User: My target is a putative anti-sigma factor antagonist from Ilumatobacter, possibly just one domain of it.

Target sequence: MREPSGQLDLEIVVRGEIGHPRAELRVAGEFDRLQVGRFDKAATALSEAIEQLTVDLSRTTIIDSAALGSLVRLRHALDRRGCTLRVVVATPFQETVLRVSGLFDFLGVEVGDRP

Starting nanobody: QVQLQESGGGLVQAGGSLTLSCAVSGLTLSDYALGWFRQAPGKEREFVAAIDIALDVTYYTDSVKGRFTISRDNAKNTVFLQMNSLKPEDTAVYYCAALRASRAGGIFNGVNYDYWGQGTQVTVSS

In silico complex, binder last:
Amino acid sequence: MREPSGQLDLEIVVRGEIGHPRAELRVAGEFDRLQVGRFDKAATALSEAIEQLTVDLSRTTIIDSAALGSLVRLRHALDRRGCTLRVVVATPFQETVLRVSGLFDFLGVEVGDRP
Amino acid sequence: QVQLQESGGGLVQAGGSLTLSCAVSGLTLSDYALGWFRQAPGKEREFVAAIDIALDVTYYTDSVKGRFTISRDNAKNTVFLQMNSLKPEDTAVYYCAALRASRAGGIFNGVNYDYWGQGTQVTVSS
């Protein structure tokens, strides 16, 4: 039985030294207007505790304008704290969405291999 | 008032699997994040995994990612840790703990957790 959180899976992995933690927020499924609230809350909680956050979009099937807005808000919040943001994409569709939006360089997007 | 009771520990061969359960009473699960920590003899207690119940967000330490899965059954007020591909390095006492969801920024640090279980031993033989 699925939880009512919708079709987005958010998973966080923590690594790094005590006092210099890094986290990877893995986003799978449909990252859209219905899910940005969950994303924002999870990412904001992490930004207070870590020095680097990687947002891994490599398993997303949808990224809409609300999701992009969420990433922009995250970048600004992390900049205020001196926390580094990395965004990872893997598919041509994901890369195209970030490039067409004009956010590829702003978000520090890296193209990785799909697991 | 608040009680967390772990079960499901035991002795298993390397490569094997175990499921730990944490039965929770005295709190409303959706107000909390539930975490698993472990402590090997002579070592500090370390974070393993957690779930923020209301947000349905899961957290893992890197060493168990892909092998361990945290889940819940809200009707039974129970959280589970499915442990697959167990290694001797996973040998430890595993503790269930609860943290109010409003303070989930501290989810990786055991000092922020308000309630703790008594622990269940997991021993992985080579």

What site does the nanobody recognize?

Expert: It sits against the target's L10–R15 strand and the neighboring helix, around R38–A49. Binder T58, Y60 and D62 hydrogen-bond to that strand, backbone to backbone. All structures and binding outcomes here are computed, with no measurements behind them.

User: Binder L29, in CDR1, makes no lasting target contact. Where does the L29I variant land relative to the starting design?

Expert: On par, by prediction. I29 also stays clear of the target, so the start remains the running best.

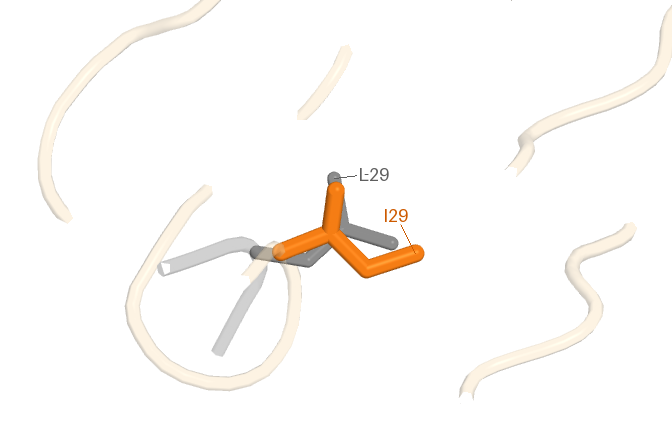
L29I has no target residue near enough to draw; close-ups show old side chains gray, new ones orange and target residues blue. Throughout, dashed lines are the polar contacts of just the one model drawn; only those that persist from model to model count as bonds in the text.

User: In CDR2, D56's backbone hydrogen-bonds to target R38, and T58's to target L10 and I12. Would D56E with T58S bind weaker or stronger?

Expert: Probably neither; the predictions are roughly equal, and neither mutation is kept. The bonds to R38 and I12 persist, though the one to L10 goes. Bonding through the backbone may make such conservative swaps tolerable.

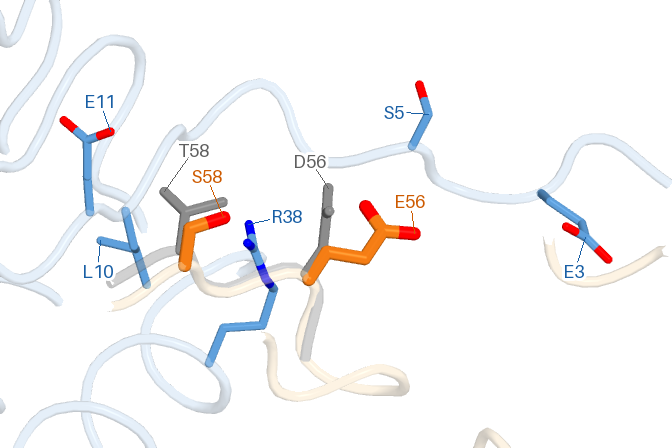
T58S and D56E, with target L10, E11 and R38.

User: F108, in CDR3, rests against target V14 and L46. With T58S plus F108H, does the binder become less sticky?

Expert: Yes, it is predicted to be far less sticky, with no reliable placement on the target. Since T58S is tolerated alongside D56E, the likelier cause is putting polar histidine on a hydrophobic patch.

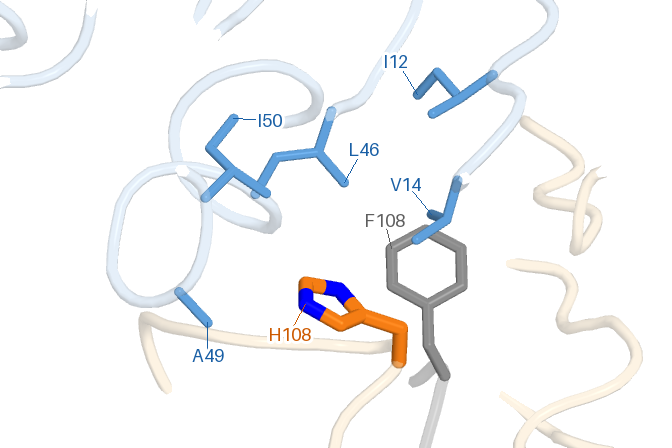
F108H, with target V14, L46, A49 and I50.

User: Like L29, CDR3's N109 has no stable partner on the target. So if I introduce L29I and N109Y, does binding go down?

Expert: No, predicted binding goes up, making this the running best. Y109 hydrogen-bonds to the backbone of target A49, and binder F108 now reaches target I50. L29I alone is neutral, so the tyrosine probably supplies the gain by anchoring CDR3.

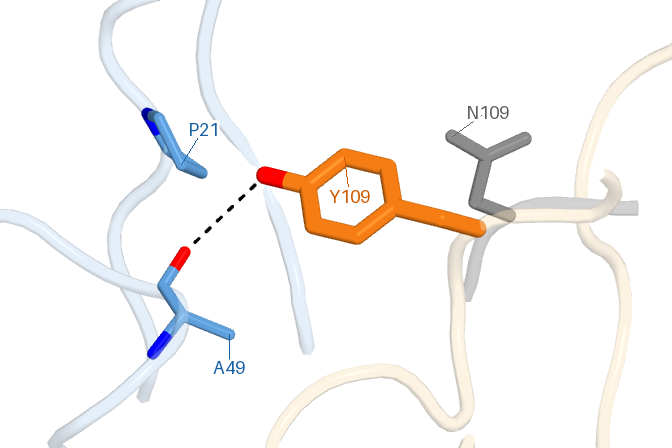
N109Y, with target P21 and A49.

User: Binder A33, in CDR1, lies outside the interface. Would the A33L variant bind less well than the running best?

Expert: Yes, far less well in the prediction. L33 doesn't engage the target either, but binder F108 loses target I50. The larger side chain may disturb the loops in this sequence context.

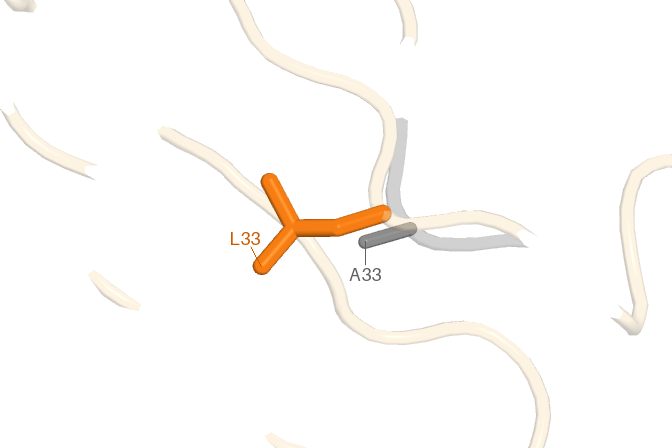
A33L, with no target residue close enough to show.

User: Binder I53 in CDR2 and Y113 in CDR3 also lack lasting target contacts. Where does A33L combined with I53W and Y113P land?

Expert: Above the running best in predicted binding, so all three carry forward. None holds the target directly, yet binder F108 gains target P21 and A23, and binder Y109 settles against target A49. The loops may rearrange, but the contacts don't reveal which mutation helps or why A33L is now tolerated.

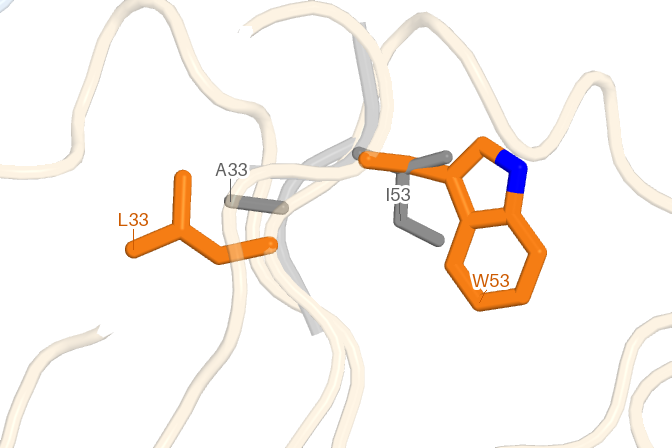
A33L and I53W, with no target residue within drawing range.

User: Binder Y59 lies against target I12, while CDR3's G105 only grazes target A45 and A49. Would Y59F with G105W bind weaker or stronger?

Expert: Weaker, the prediction says. F59 keeps I12 and W105 meets target I12, A45 and L46, but binder V57 loses target A42. Tryptophan may crowd the site, or the missing hydroxyl may matter.

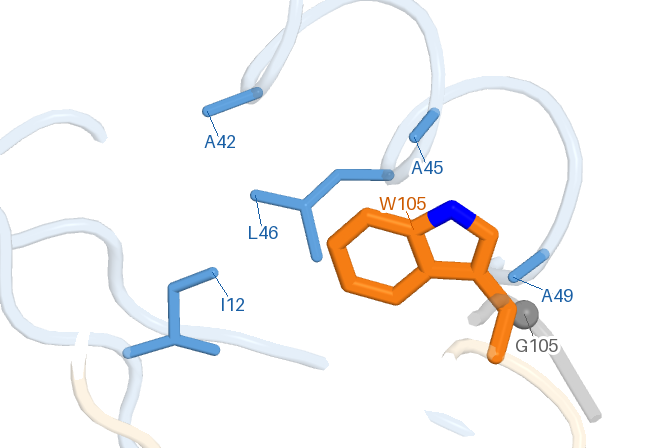
G105W, with target I12, A42, A45 and L46.

User: Binder L55 touches target K41 and bonds through its backbone to R38. Binder T58 pairs with the strand, and F108 covers target V14, P21, A23, L46, A49 and I50. Do L55Y, T58I and F108Y together make the binder less sticky?

Expert: Yes, computed binding falls sharply. Y55 adds contact with R38, but I58 loses its bonding to target L10 and Y108 loses A23. A hydroxyl in the hydrophobic patch could be costly, though no mutation is isolated here.

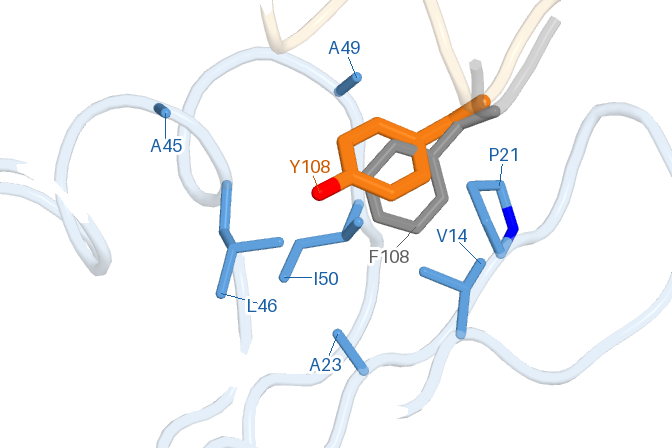
F108Y, with target V14, P21, A23, L46 and I50.

User: If I instead introduce L55V and F108L at two of those positions, does binding go down?

Expert: Yes, it is predicted to drop steeply. V55 retains target R38 and K41, and binder D52 gains a salt bridge to K41, but L108 loses target A23, L46 and A49. Losing hold of the helix may outweigh the new charge pair, although L55V could contribute.

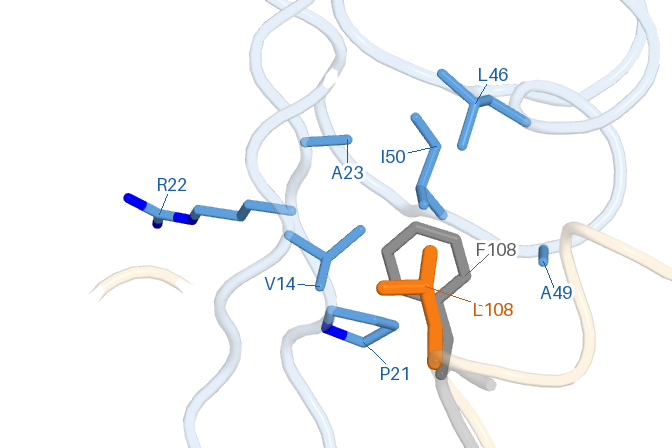
F108L, with target V14, P21, L46 and I50.

User: With F108 still covering that patch, would F108I alone bind less well?

Expert: No, it is expected to bind better and becomes the running best. I108 keeps target P21, L46, A49 and I50 while giving up V14 and A23. Binder Y59 and I107 both gain target L46. Isoleucine, compact and branched nearer the backbone than leucine, may let its neighbors close around the helix.

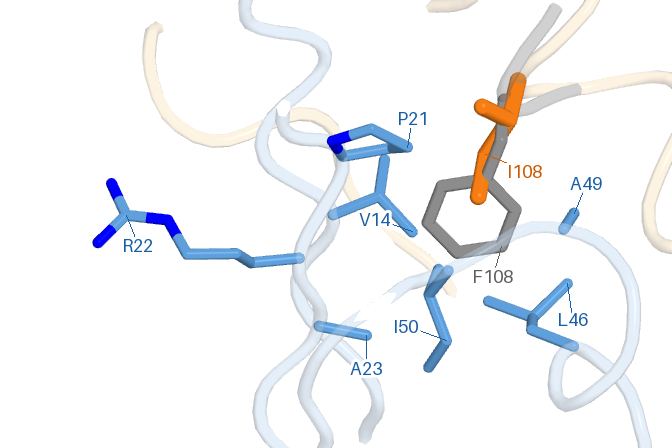
F108I, with target P21, L46, A49 and I50.

User: Binder D56 and T58 make their backbone bonds, and G105 skims target A45, L46 and A49. Where does a variant with D56R, T58S and G105F land?

Expert: Far below the running best, as computed. The backbone bonds survive, F105 touches A49 and binder Y109 gains target P21. However, binder Y59 and I107 lose L46, and I108 loses A49. Bulk at 105 may wedge the surfaces apart, and arginine near target R38 may also hurt.

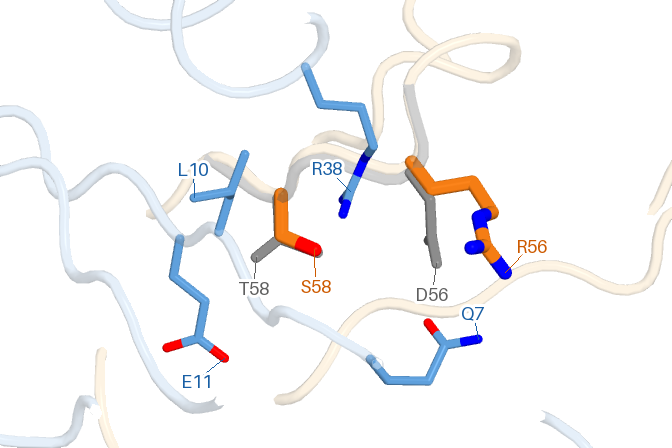
T58S and D56R, with target L10, E11 and R38.

User: Binder L55 leans on target R38 and K41, and T58 pairs with target L10 and I12. Would L55R with T58K bind weaker or stronger?

Expert: Much weaker, by prediction. The backbone bonds remain and K58 forms a salt bridge with target D9, but R55 sits near the positive K41. Repulsion there is a plausible cause.

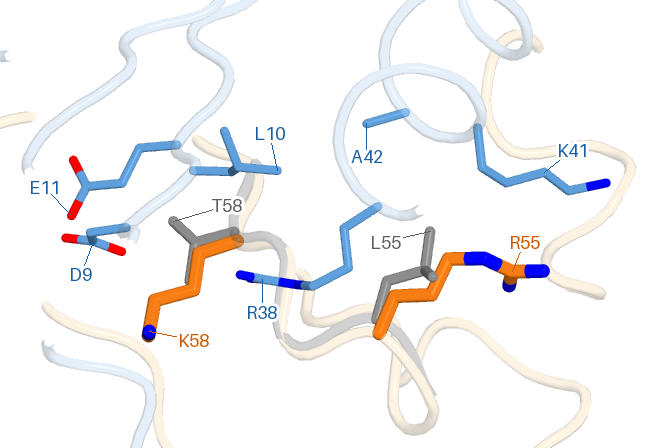
T58K and L55R, with target D9, R38 and K41.

User: Binder V57 nestles among target L10, I12 and A42. With L55R plus V57K, does the binder become less sticky?

Expert: Yes, far less in the prediction, and no dependable bound arrangement emerges. Lysine would bring charge into a hydrophobic spot, possibly compounding repulsion at 55.

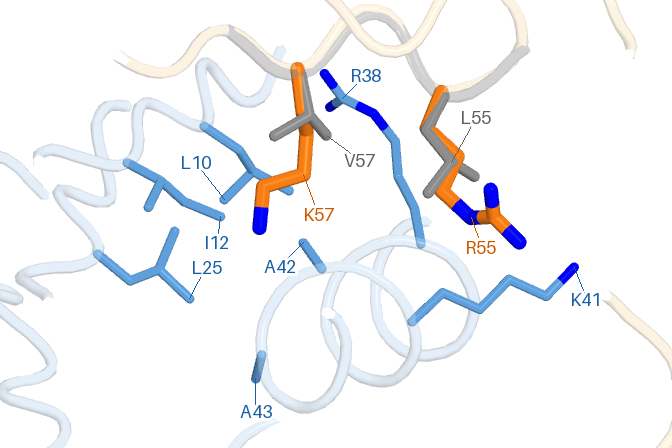
L55R and V57K laid onto the earlier design's pose, with target L10, I12, R38, K41 and A42.

User: In CDR3, A101 has no regular target partner, I108 occupies the hydrophobic patch and Y109 touches target A49. If I introduce A101L, I108L and Y109R, does binding go down?

Expert: Yes, predicted binding drops heavily, and the docking is too uncertain to read contacts. Changing the shape at 108 and replacing the ring at 109 with a charge may undo CDR3's fit, but A101L could matter too.

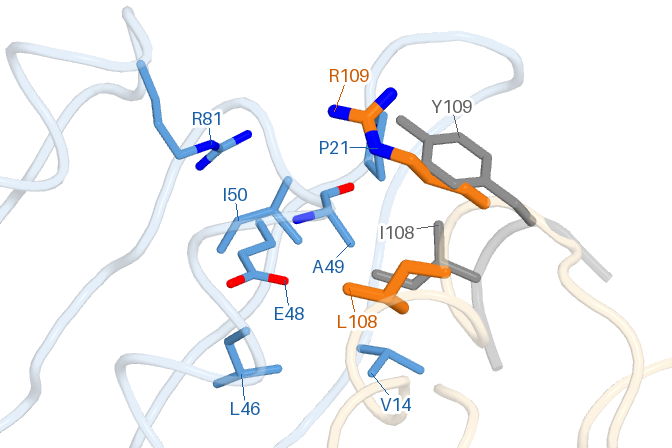
I108L and Y109R, with target P21, L46, A49 and I50.

User: Binder Y59 spans target I12 and L46. Would Y59H bind less well?

Expert: Yes, it is expected to bind far less well, with no convincing complex. Smaller, more polar histidine probably cannot replace tyrosine between those hydrophobic side chains.

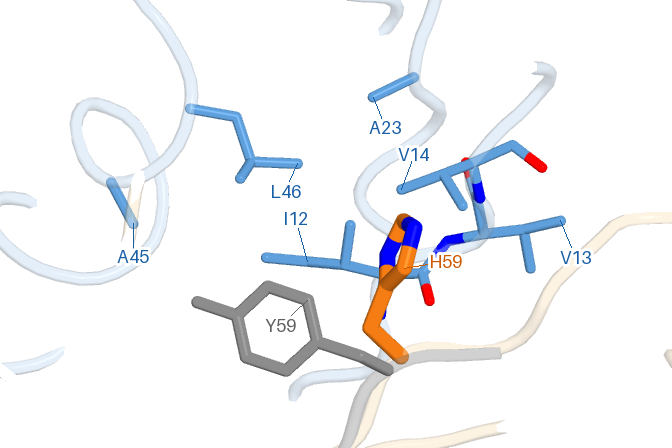
Y59H laid onto the earlier design's pose, with target I12, V14 and L46.

User: Binder T58 still pairs with target L10 and I12. Where does T58Y land?

Expert: Below the running best in predicted binding. Y58 keeps the pairing and touches target R2, binder G105 bonds to target A45's backbone, and binder Y109 reaches target P21. Yet binder I107 loses target L46 and I108 loses target A49, suggesting that CDR3's fit matters more than the additions.

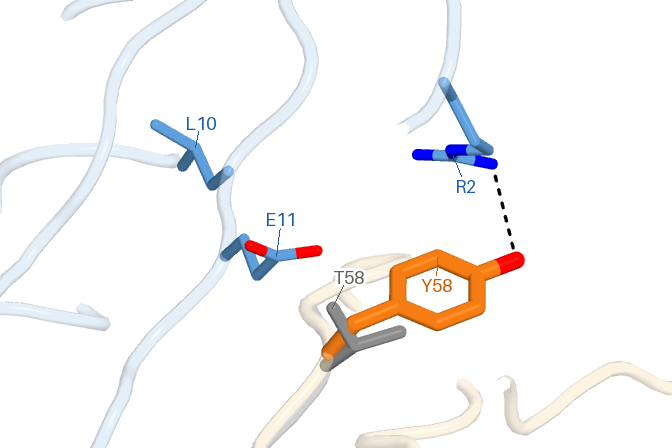
T58Y, with target R2, L10 and E11.

User: Which design is best overall?

Expert: The one carrying L29I, A33L, I53W, F108I, N109Y and Y113P. It is predicted to bind far better than the start, with a confidently modelled interface.

Its sequence: QVQLQESGGGLVQAGGSLTLSCAVSGLTISDYLLGWFRQAPGKEREFVAAIDWALDVTYYTDSVKGRFTISRDNAKNTVFLQMNSLKPEDTAVYYCAALRASRAGGIIYGVNPDYWGQGTQVTVSS

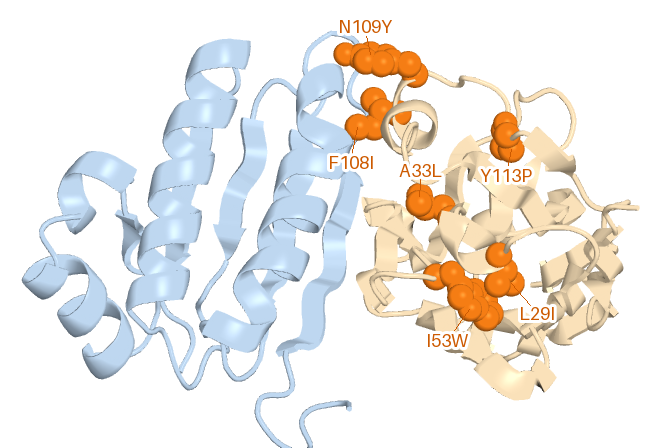
The whole final complex, with the target pale blue, the binder pale orange and side chains that differ from the start as orange spheres.

User: What does this target want from a binder?

Expert: The predictions favor backbone pairing with its strand and close hydrophobic contact with its helix. Binder T58, Y60 and D62 supply the pairing, with D62 also forming a salt bridge to target R15 and binder F47 covering target V14, though positions 47, 60 and 62 are untested.

On the binder, they favor uncharged L55, small hydrophobic V57, a small residue at 58 and tyrosine at 59. In CDR3, they favor I107 and I108 against target L46, and tyrosine at 109 against target A49. Keep L33, W53 and P113 together, since A33L alone fares badly.

They disfavor histidine at 59 and tyrosine at 58. Less certainly, because the evidence comes from combined mutations, they also disfavor positive charges at 55–58, bulky rings at 105, and leucine or polar rings at 108.